The target is a DUF2442 domain-containing protein from Comamonadaceae.

Target sequence: MTETRPLLPRVTKVKTLDNFELLLEFKDGAVKSFDVKPYLEFPAFQRLKVGGMFAKAHVSHGTVVWDDMLDLAPETLYLKGVAHAGLPPMNQT

Starting minibinder sequence: SIWDLIKEFGPEVAKRFKKLRKAVKKLVKNPNSKKAIKEAKRAMREAREALAEVTDNPEIVLYVREEAVREFAKEQGVSEKEAEYIVVMLN

Computed backbone of the complex, before any changes:
């Protein structure tokens, strides 16, 4: 089988939740939460604790980005996220 | 080695991981440099995109990314903890 397009996860929607958690929808319809708190112990991510920075999370090219120096790859989010079985996709605004 | 595995994915993947290796080297030397961070993140994105053209398995993509960055950082003589910091930064 020849595959010229990857089937790798792509984030389509992100919503910030309380306590440094993300609610994520992926192109395949999966919905997962991702806990960013373990990353906050690393200096690169400590800015997320300041001044509403965490809430700036947005989707760019299938990834979650806070700014040009701080993002998380979709396979990281997909594989390390927690599936929410029984929850509907985030297809509401 | 992780480099032998990278080469098996073909020349475009190897080219992008060579660029990533250089960028990680600079980042390890200057971990708070905005320029070094941006360079490494761009190189990582390009390496990830090259992998995505040849595999649809996200576990392989994550493994190769993390192990490559860890190895490239450790080549600079840093501790395992420091290498993990670089891995997390580029995650």
């Amino acid at each position: 089988m020849t595959e010229t397009r990857p089937l790798l996860p792509r984030v389509t929607k992100v919503k910030t939740l309380d306590n440094f958690e993300l609610l994520l929808e992926f192109k395949d319809g999966a919905v997962k939460s991702f806990d960013v708190k373990p990353y906050l112990e690393f200096p690169a991510f400590q800015r997320l604790k300041v001044g509403g920075m965490f809430a700036k999370a947005h989707v760019s090219h299938g990834t979650v980005v806070w700014d040009d120096m701080l993002d998380l790859a979709p396979e990281t989010l997909y594989l390390k996220g927690v599936a929410h079985a029984g929850l509907p996709p985030m297809n509401q605004t | 080695s992780i480099w032998d595995l990278i080469k098996e994915f073909g020349p475009e993947v190897a080219k992008r991981f060579k660029k990533l290796r250089k960028a990680v080297k600079k980042l390890v030397k200057n971990p708070n440099s905005k320029k070094a961070i941006k360079e490494a993140k761009r190189a990582m994105r390009e390496a990830r995109e090259a992998l995505a053209e040849v595999t649809d398995n996200p576990e392989i993509v994550l493994y190769v990314r993390e192990e490559a960055v860890r190895e490239f950082a450790k080549e600079q003589g840093v501790s395992e903890k420091e290498a993990e910091y670089i891995v997390v930064m580029l995650n």

All structures and outcomes described here are computed, and none has been measured experimentally.

The first variant, p.Lys38His+p.Pro58Gly+p.Glu66Phe, takes the starting design as its template, the best design so far. Binder Lys38 forms a salt bridge with target Asp68 and rests on Met69, binder Pro58 lies against target Leu8, Pro9 and Leu79, and binder Glu66 pairs with target Lys80. Predicted affinity is severely compromised. No reliable binding mode emerges, so the cause is uncertain, although glycine plausibly removes nonpolar packing and loosens the start of helix 4.

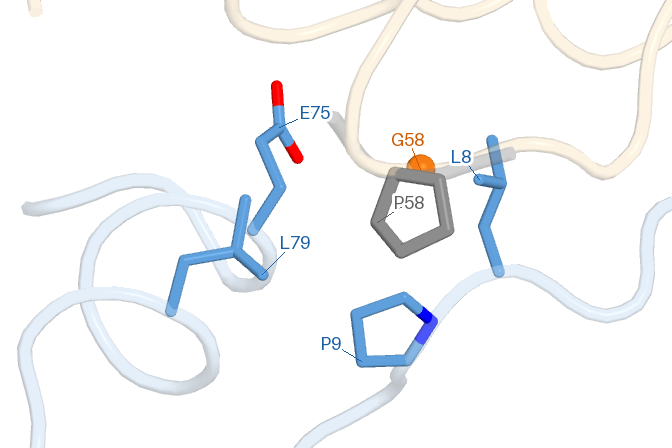
p.Pro58Gly laid onto the earlier design's pose near target Leu8, Pro9, Glu75 and Leu79, with the old residue gray, the new orange and the target's blue. Throughout, dashed lines are the polar contacts of just the one model drawn; the discussion ignores those that don't recur across predictions.

In p.Val61Gly+p.Val88Ile, the first valine contacts target Leu8 and Glu75, and the second meets the target's aromatic Tyr39, Phe42 and Phe45. This binder is predicted to underperform the template. Its Ile88 keeps the aromatic contacts, but Gly61 has no stable partner, and binder Pro58 and Arg65 lose their packing against target Leu8 and Glu75, respectively. The losses cluster on helix 4, which suggests the glycine is responsible.

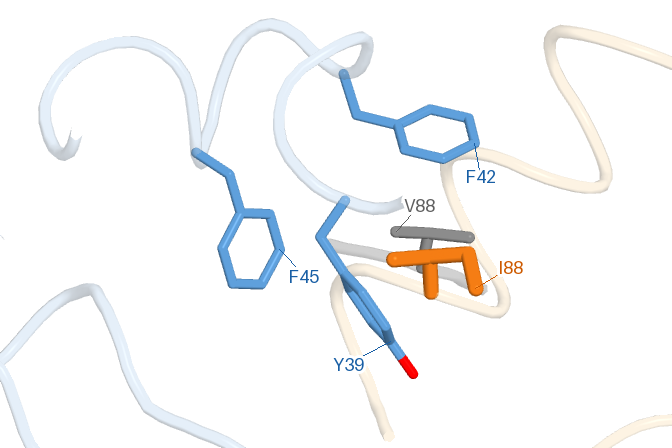
p.Val88Ile beside target Tyr39, Phe42 and Phe45.

The variant p.Lys38Asp+p.Arg48Ile+p.Ala52Val alters binder helix 3, where the lysine engages target Asp68 and Met69, the arginine pairs with target Glu75, and the alanine grazes target Leu8. These substitutions make predicted binding far weaker. The complex cannot be modelled with confidence. Removing positive charge opposite acidic target residues is a possible cause, but no single substitution can be blamed.

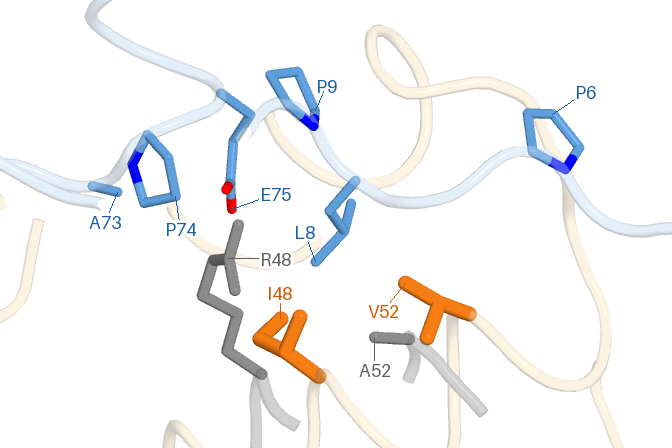
p.Arg48Ile+p.Ala52Val near target Pro6, Leu8, Pro74 and Glu75.

In p.Trp3Met+p.Asn91Gln, the tryptophan has no lasting target contact, whereas the C-terminal asparagine hydrogen-bonds to target Tyr39, Thr76 and the Ala73 backbone. For binding to the target, the pair is predicted to be beneficial, and it joins the template. Binder Gln91 keeps the bonds to target Ala73 and Thr76, adds a backbone hydrogen bond with Thr76, and now packs against Tyr39 instead of bonding to it. Its extra methylene may seat the terminus better, although an indirect effect of binder Met3 cannot be excluded.

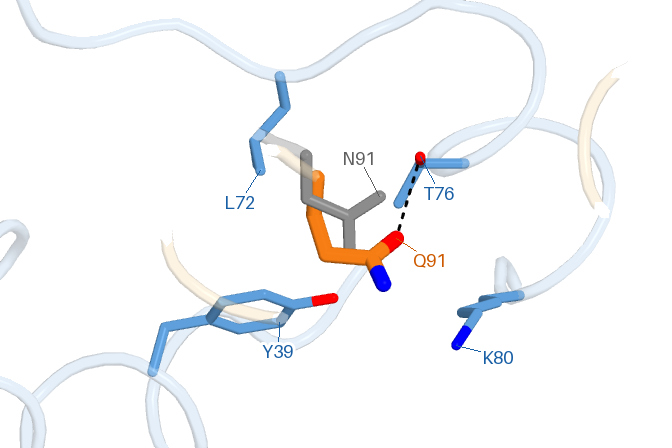
p.Asn91Gln among target Tyr39, Leu72, Thr76 and Lys80.

The substitution p.Ala52Asp replaces the small helix 3 residue at the edge of target Leu8. Modelled affinity is compromised. Binder Asp52 lies against target Pro6 and Leu8, so contact actually grows. The likely penalty is that a carboxylate sheds water beside nonpolar side chains that offer it no compensating partner.

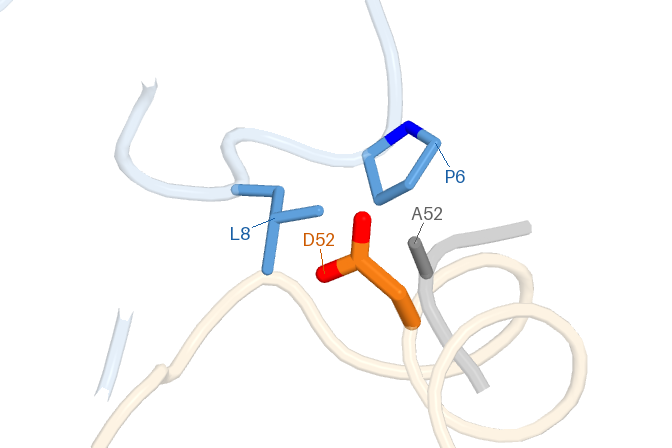
p.Ala52Asp beside target Pro6 and Leu8.

The variant p.Leu62Asp+p.Val88Met changes a leucine touching target Glu75 and Leu79 and a valine touching target Tyr39 and Phe42. The resulting binder is expected to underperform the template. Its Met88 retains both aromatic partners, but Asp62 keeps only target Leu79. Binder Arg65 also loses its salt bridge to target Glu75, and binder Lys41 its packing on target Met69. An acid so near the target's Glu75 may repel it and compete for the arginine.

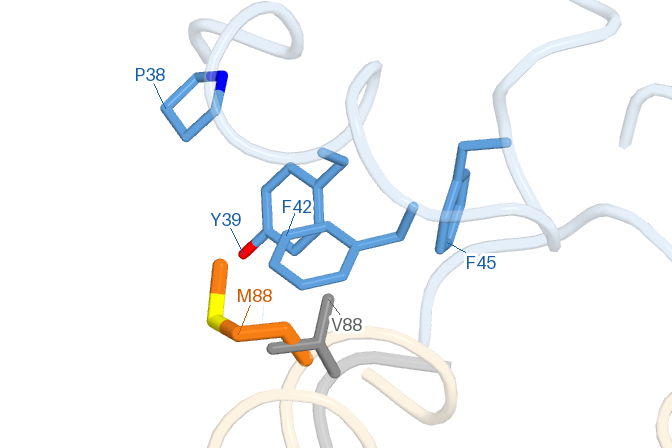
p.Val88Met with target Pro38, Tyr39, Phe42 and Phe45.

In p.Asn57His+p.Glu59Arg+p.Gln91Thr, the loop asparagine brushes target Leu8, the helix 4 glutamate rests on target Leu79, and the glutamine engages target Tyr39, Ala73 and Thr76. The combination makes computed binding much weaker. Binder His57 disengages, Arg59 scarcely reaches the target, and Thr91 retains only backbone hydrogen bonds. Binder Arg65 and Met89 lose their links to target Thr76 and Ala44, respectively. Threonine may be too short to fill the terminal site, although the other substitutions could contribute.

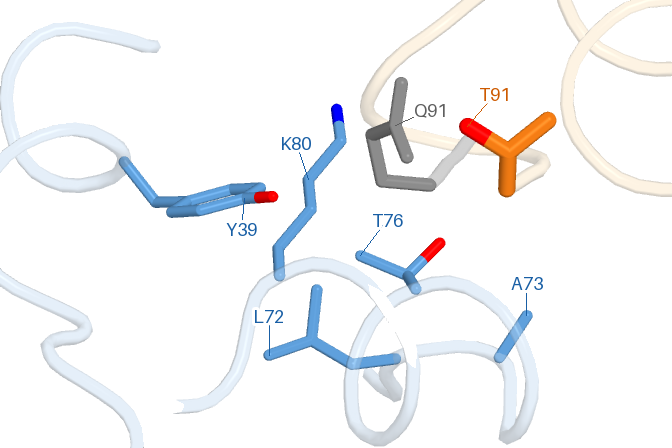
p.Gln91Thr among target Tyr39, Leu72, Ala73, Thr76 and Lys80.

The variant p.Arg65Leu+p.Glu66Leu replaces neighbours on helix 4: the arginine bonds to target Glu75 and Thr76, and the glutamate to target Lys80. For binding, the pair is predicted to be harmful. Neither leucine holds a target contact, and binder Gln91 trades a hydrogen bond with target Thr76 for one with Tyr39. Nonpolar side chains presumably cannot replace the charge pairing along this target helix.

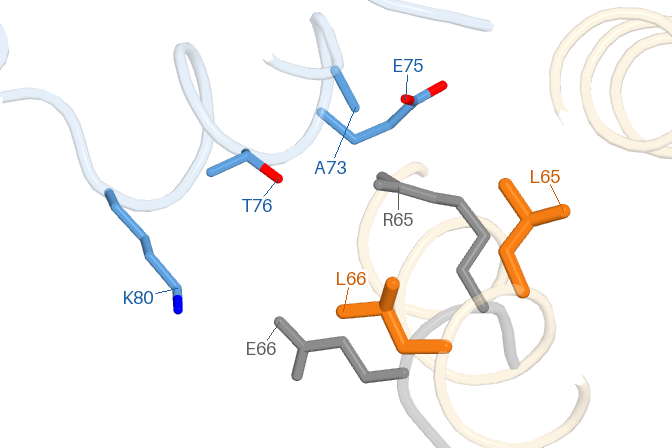
p.Arg65Leu+p.Glu66Leu opposite target Ala73, Glu75, Thr76 and Lys80.

The substitution p.Tyr85Asn replaces a helix 5 ring that lies against target Phe42 and Pro43. Predicted affinity is improved, and the substitution is carried forward. Binder Asn85 touches only target Pro43, while binder Glu84 now meets target Phe42 and binder Asp56 shifts from target Leu7 to Pro6. The smaller side chain may let the binder settle more favorably, which would mean that a ring beside an aromatic partner is not necessarily an asset.

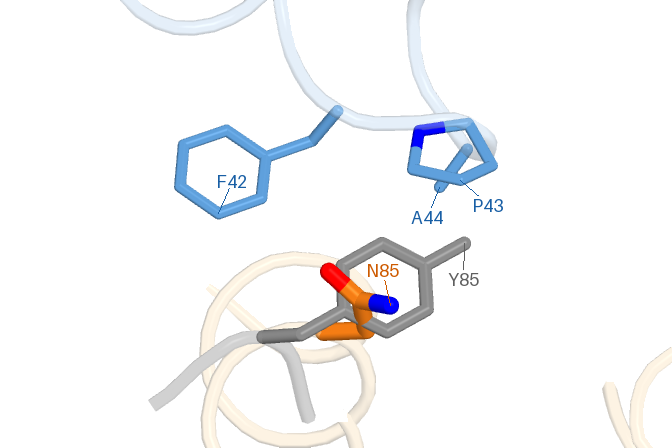
p.Tyr85Asn beside target Phe42, Pro43 and Ala44.

In p.Lys34Arg, the original helix 3 lysine leans on target Met69. The binder bearing arginine is predicted to perform like the template, which is retained. Binder Arg34 keeps that contact and adds a salt bridge to target Asp68. The bridge may add little because binder Lys38 already pairs with the same carboxylate.

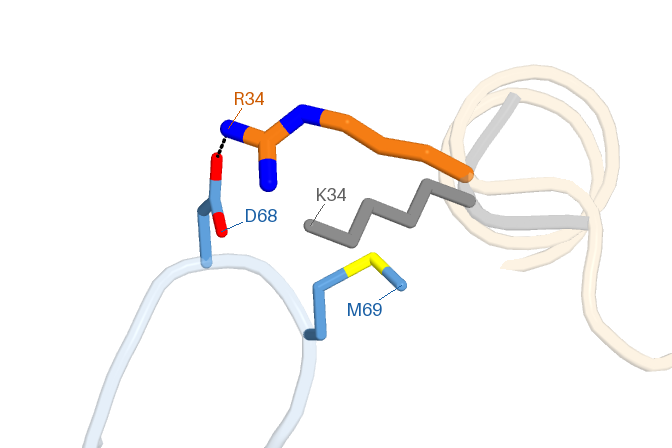
p.Lys34Arg with target Asp68 and Met69.

The variant p.Ile37Leu+p.Glu53Arg+p.Glu59Asn changes residues that, respectively, contact target Met69, graze Arg5 and rest on Leu79. Together the substitutions make modelled binding weaker. Binder Leu37 and Asn59 keep their partners, Arg53 has none, and Gln91 stops packing against target Thr76. These modest changes do not clearly explain the result.

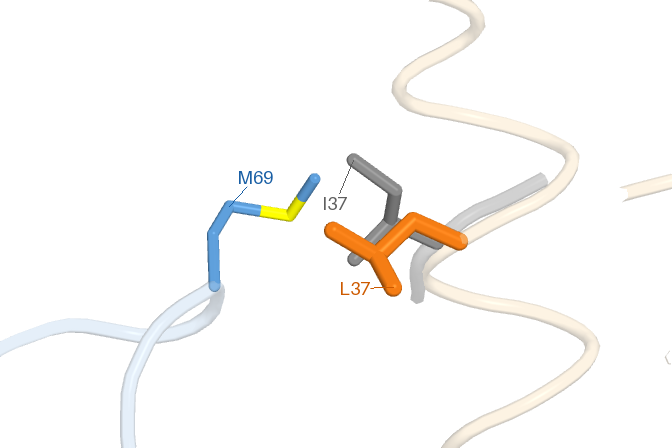
p.Ile37Leu beside target Met69.

In p.Lys38Glu+p.Glu53Lys+p.Gln91Arg, the lysine engages target Asp68 and Met69, the glutamate skims target Arg5, and the glutamine meets target Tyr39, Ala73 and Thr76. For predicted binding, the set is inconsequential, and it is not adopted. Binder Glu38 and Lys53 make no stable contact, and binder Glu66 loses its bridge to target Lys80. Binder Arg91 preserves the terminal packing and backbone bonds. The lost salt bridges therefore seem dispensable, unless another change offsets them.

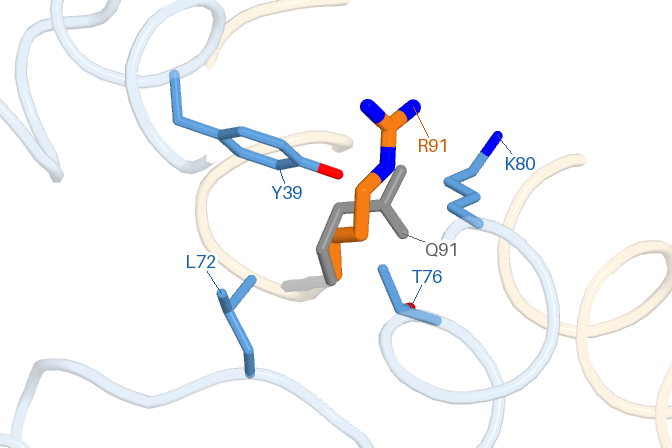
p.Gln91Arg among target Tyr39, Leu72, Thr76 and Lys80.

The variant p.Ala52Met+p.Val88Ala enlarges a residue bordering target Arg5 and Leu8 and shrinks the one facing target Tyr39, Phe42 and Phe45. Computed affinity is essentially unaltered, and the template stands. Binder Met52 packs against target Leu8, while binder Ala88 reaches only target Phe42. Binder Arg48, Val61 and Glu84 lose contact with target Pro74, Leu8 and Phe42, respectively. New nonpolar packing by methionine may balance these losses, or neither substitution may matter much.

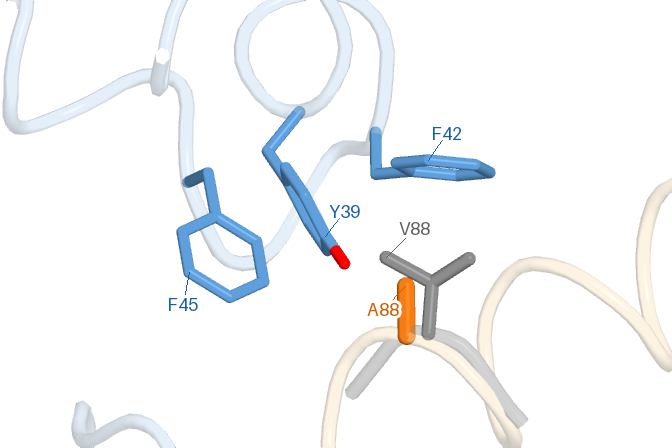
p.Val88Ala facing target Tyr39, Phe42 and Phe45.

In p.Lys38Asn+p.Pro58Phe+p.Arg65Lys, the lysine contacts target Asp68 and Met69, the proline fits against target Leu8, Pro9 and Leu79, and the arginine pairs with target Glu75. This binder is predicted to fall short of the template. Its Asn38 hardly reaches the target, Lys65 keeps the salt bridge, and Phe58 adds target Leu7 to the proline's partners. However, binder Val61 separates from target Leu8 and Glu75, suggesting that the bulky ring props helix 4 away from the surface.

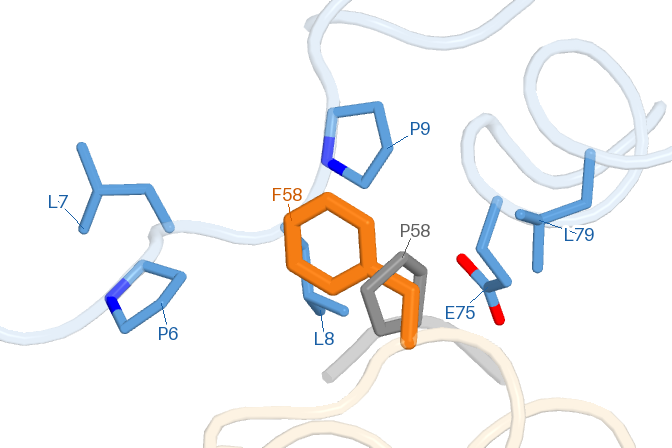
p.Pro58Phe near target Leu7, Leu8, Pro9 and Leu79.

The variant p.Lys34Leu+p.Thr55Ser+p.Gln91Ile replaces a lysine on target Met69, a loop threonine bordering target Arg5 and Leu8, and the glutamine at target Tyr39, Ala73 and Thr76. It is expected to make binding weaker. Binder Leu34 and Ser55 keep the earlier contacts, while Ile91 gains target Leu72 but lacks the side-chain hydrogen bond to target Thr76. Arginine was tolerated without that bond, so the cost may instead lie in isoleucine's branched, nonpolar character or in the charge removed from binder position 34.

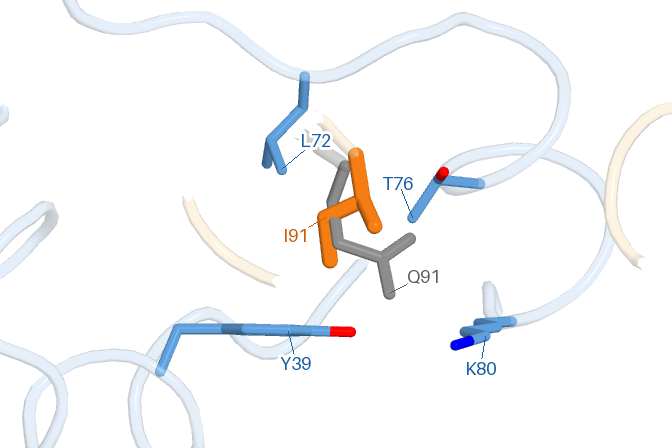
p.Gln91Ile among target Tyr39, Leu72, Thr76 and Lys80.

The substitution p.Val54Glu sits at the end of helix 3, where valine only brushes target Arg5. For binding, it is predicted to be inconsequential, and it is left out. Binder Glu54 forms no persistent contact despite the nearby positive charge, probably because the position is too peripheral to hold a salt bridge.

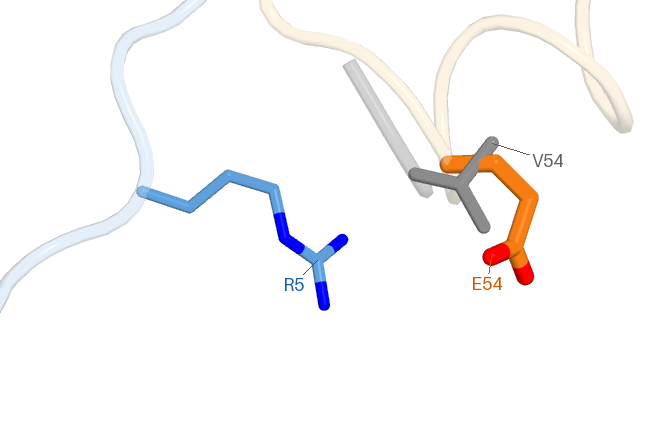
p.Val54Glu near target Arg5.

In p.Lys41Asn+p.Asp56Trp, the helix 3 lysine lies on target Met69 and pairs with Asp71, while the loop aspartate touches target Pro6. Predicted affinity is compromised. Binder Asn41 loses the bridge and most of the packing, and Trp56 meets target Thr4, Arg5 and Leu7. Meanwhile, binder Pro58 leaves target Leu8 and Leu79, and binder Arg48 leaves target Pro74. Contacts with the target's N-terminal segment apparently fail to repay those surrendered, though the two substitutions cannot be separated.

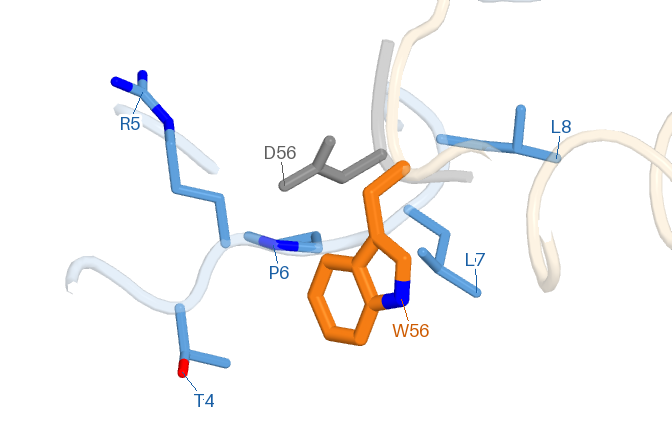
p.Asp56Trp alongside target Thr4, Arg5, Pro6, Leu7 and Leu8.

The variant p.Lys34Arg+p.Arg65Lys+p.Lys74Leu changes the lysine on target Met69, the arginine paired with target Glu75, and a helix 4 lysine without a stable target partner. This binder is predicted to outperform the template and replaces it. Its Arg34 adds a bridge to target Asp68, its Lys65 keeps the bridge to target Glu75, and its Leu74 remains unengaged, while binder Arg48 and Gln91 lose some packing. Since p.Lys34Arg alone was neutral, the gain presumably involves the other substitutions or their combination. The contacts do not explain it.

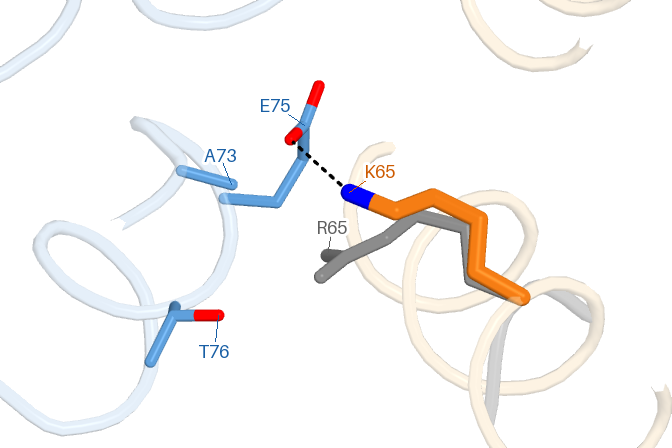
p.Arg65Lys opposite target Ala73, Glu75 and Thr76.

The substitution p.Val54Gly removes the helix 3 side chain that grazes target Arg5. It makes predicted binding about the same and is not retained. Binder Gly54 has no regular partner, and binder Lys65 gains packing against target Glu75. As with glutamate at this position, the result suggests that the valine contributes little to the interface.

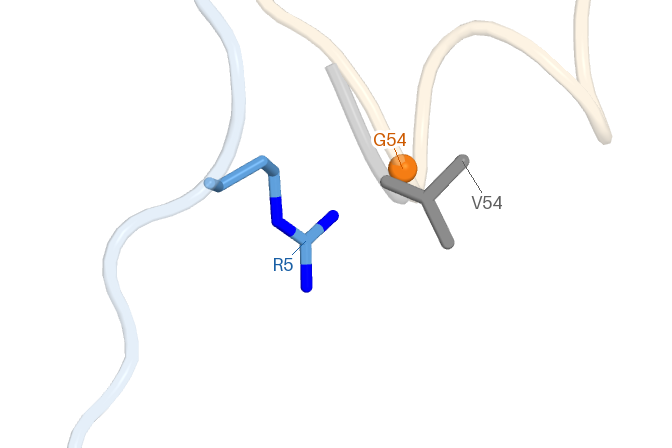
p.Val54Gly near target Arg5.

The best design overall carries p.Trp3Met+p.Lys34Arg+p.Arg65Lys+p.Lys74Leu+p.Tyr85Asn+p.Asn91Gln. Its interface is modelled with confidence, and it is predicted to bind far better than the starting design.

Final sequence: SIMDLIKEFGPEVAKRFKKLRKAVKKLVKNPNSRKAIKEAKRAMREAREALAEVTDNPEIVLYVKEEAVREFALEQGVSEKEAENIVVMLQ

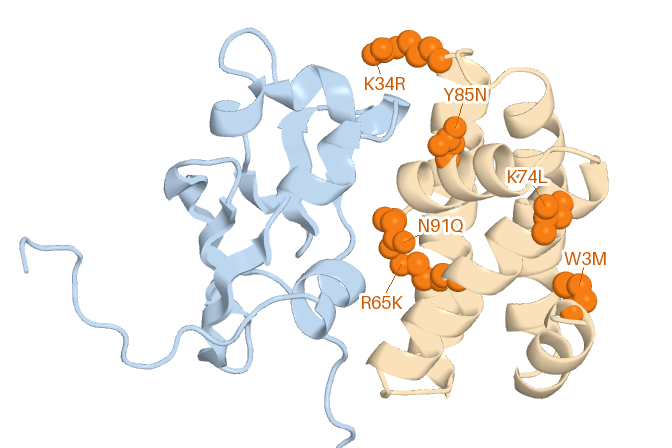
The whole final complex, with the target pale blue, the binder pale orange and side chains that differ from the start as orange spheres.

The predictions favor a binder that combines compact nonpolar packing with positive charge opposite the target's acids. On helix 4, binder Pro58, Val61 and Leu62 cover the patch formed by target Leu8, Pro9 and Leu79. Binder Arg48 and a basic residue at 65 pair with target Glu75, and binder Lys41 with target Asp71. A long basic residue at binder position 34, together with Ile37, covers target Met69. The salt bridges of binder Lys38 and Glu66 appear less essential.

Toward the binder's C-terminus, the predictions favor asparagine over tyrosine at 85 and a small nonpolar residue at 88, facing the target's aromatic cluster. At 91 they favor a long polar side chain such as glutamine, with the backbone bonded to target Ala73. Binder position 54 appears tolerant.

The predictions disfavor aspartate at binder position 52. Less certainly, because these substitutions came in combinations, they also disfavor aspartate at 62, glycine at 58 or 61, bulky rings at 56 or 58, threonine or isoleucine at 91, and loss of positive charge at 41, 48 or 65.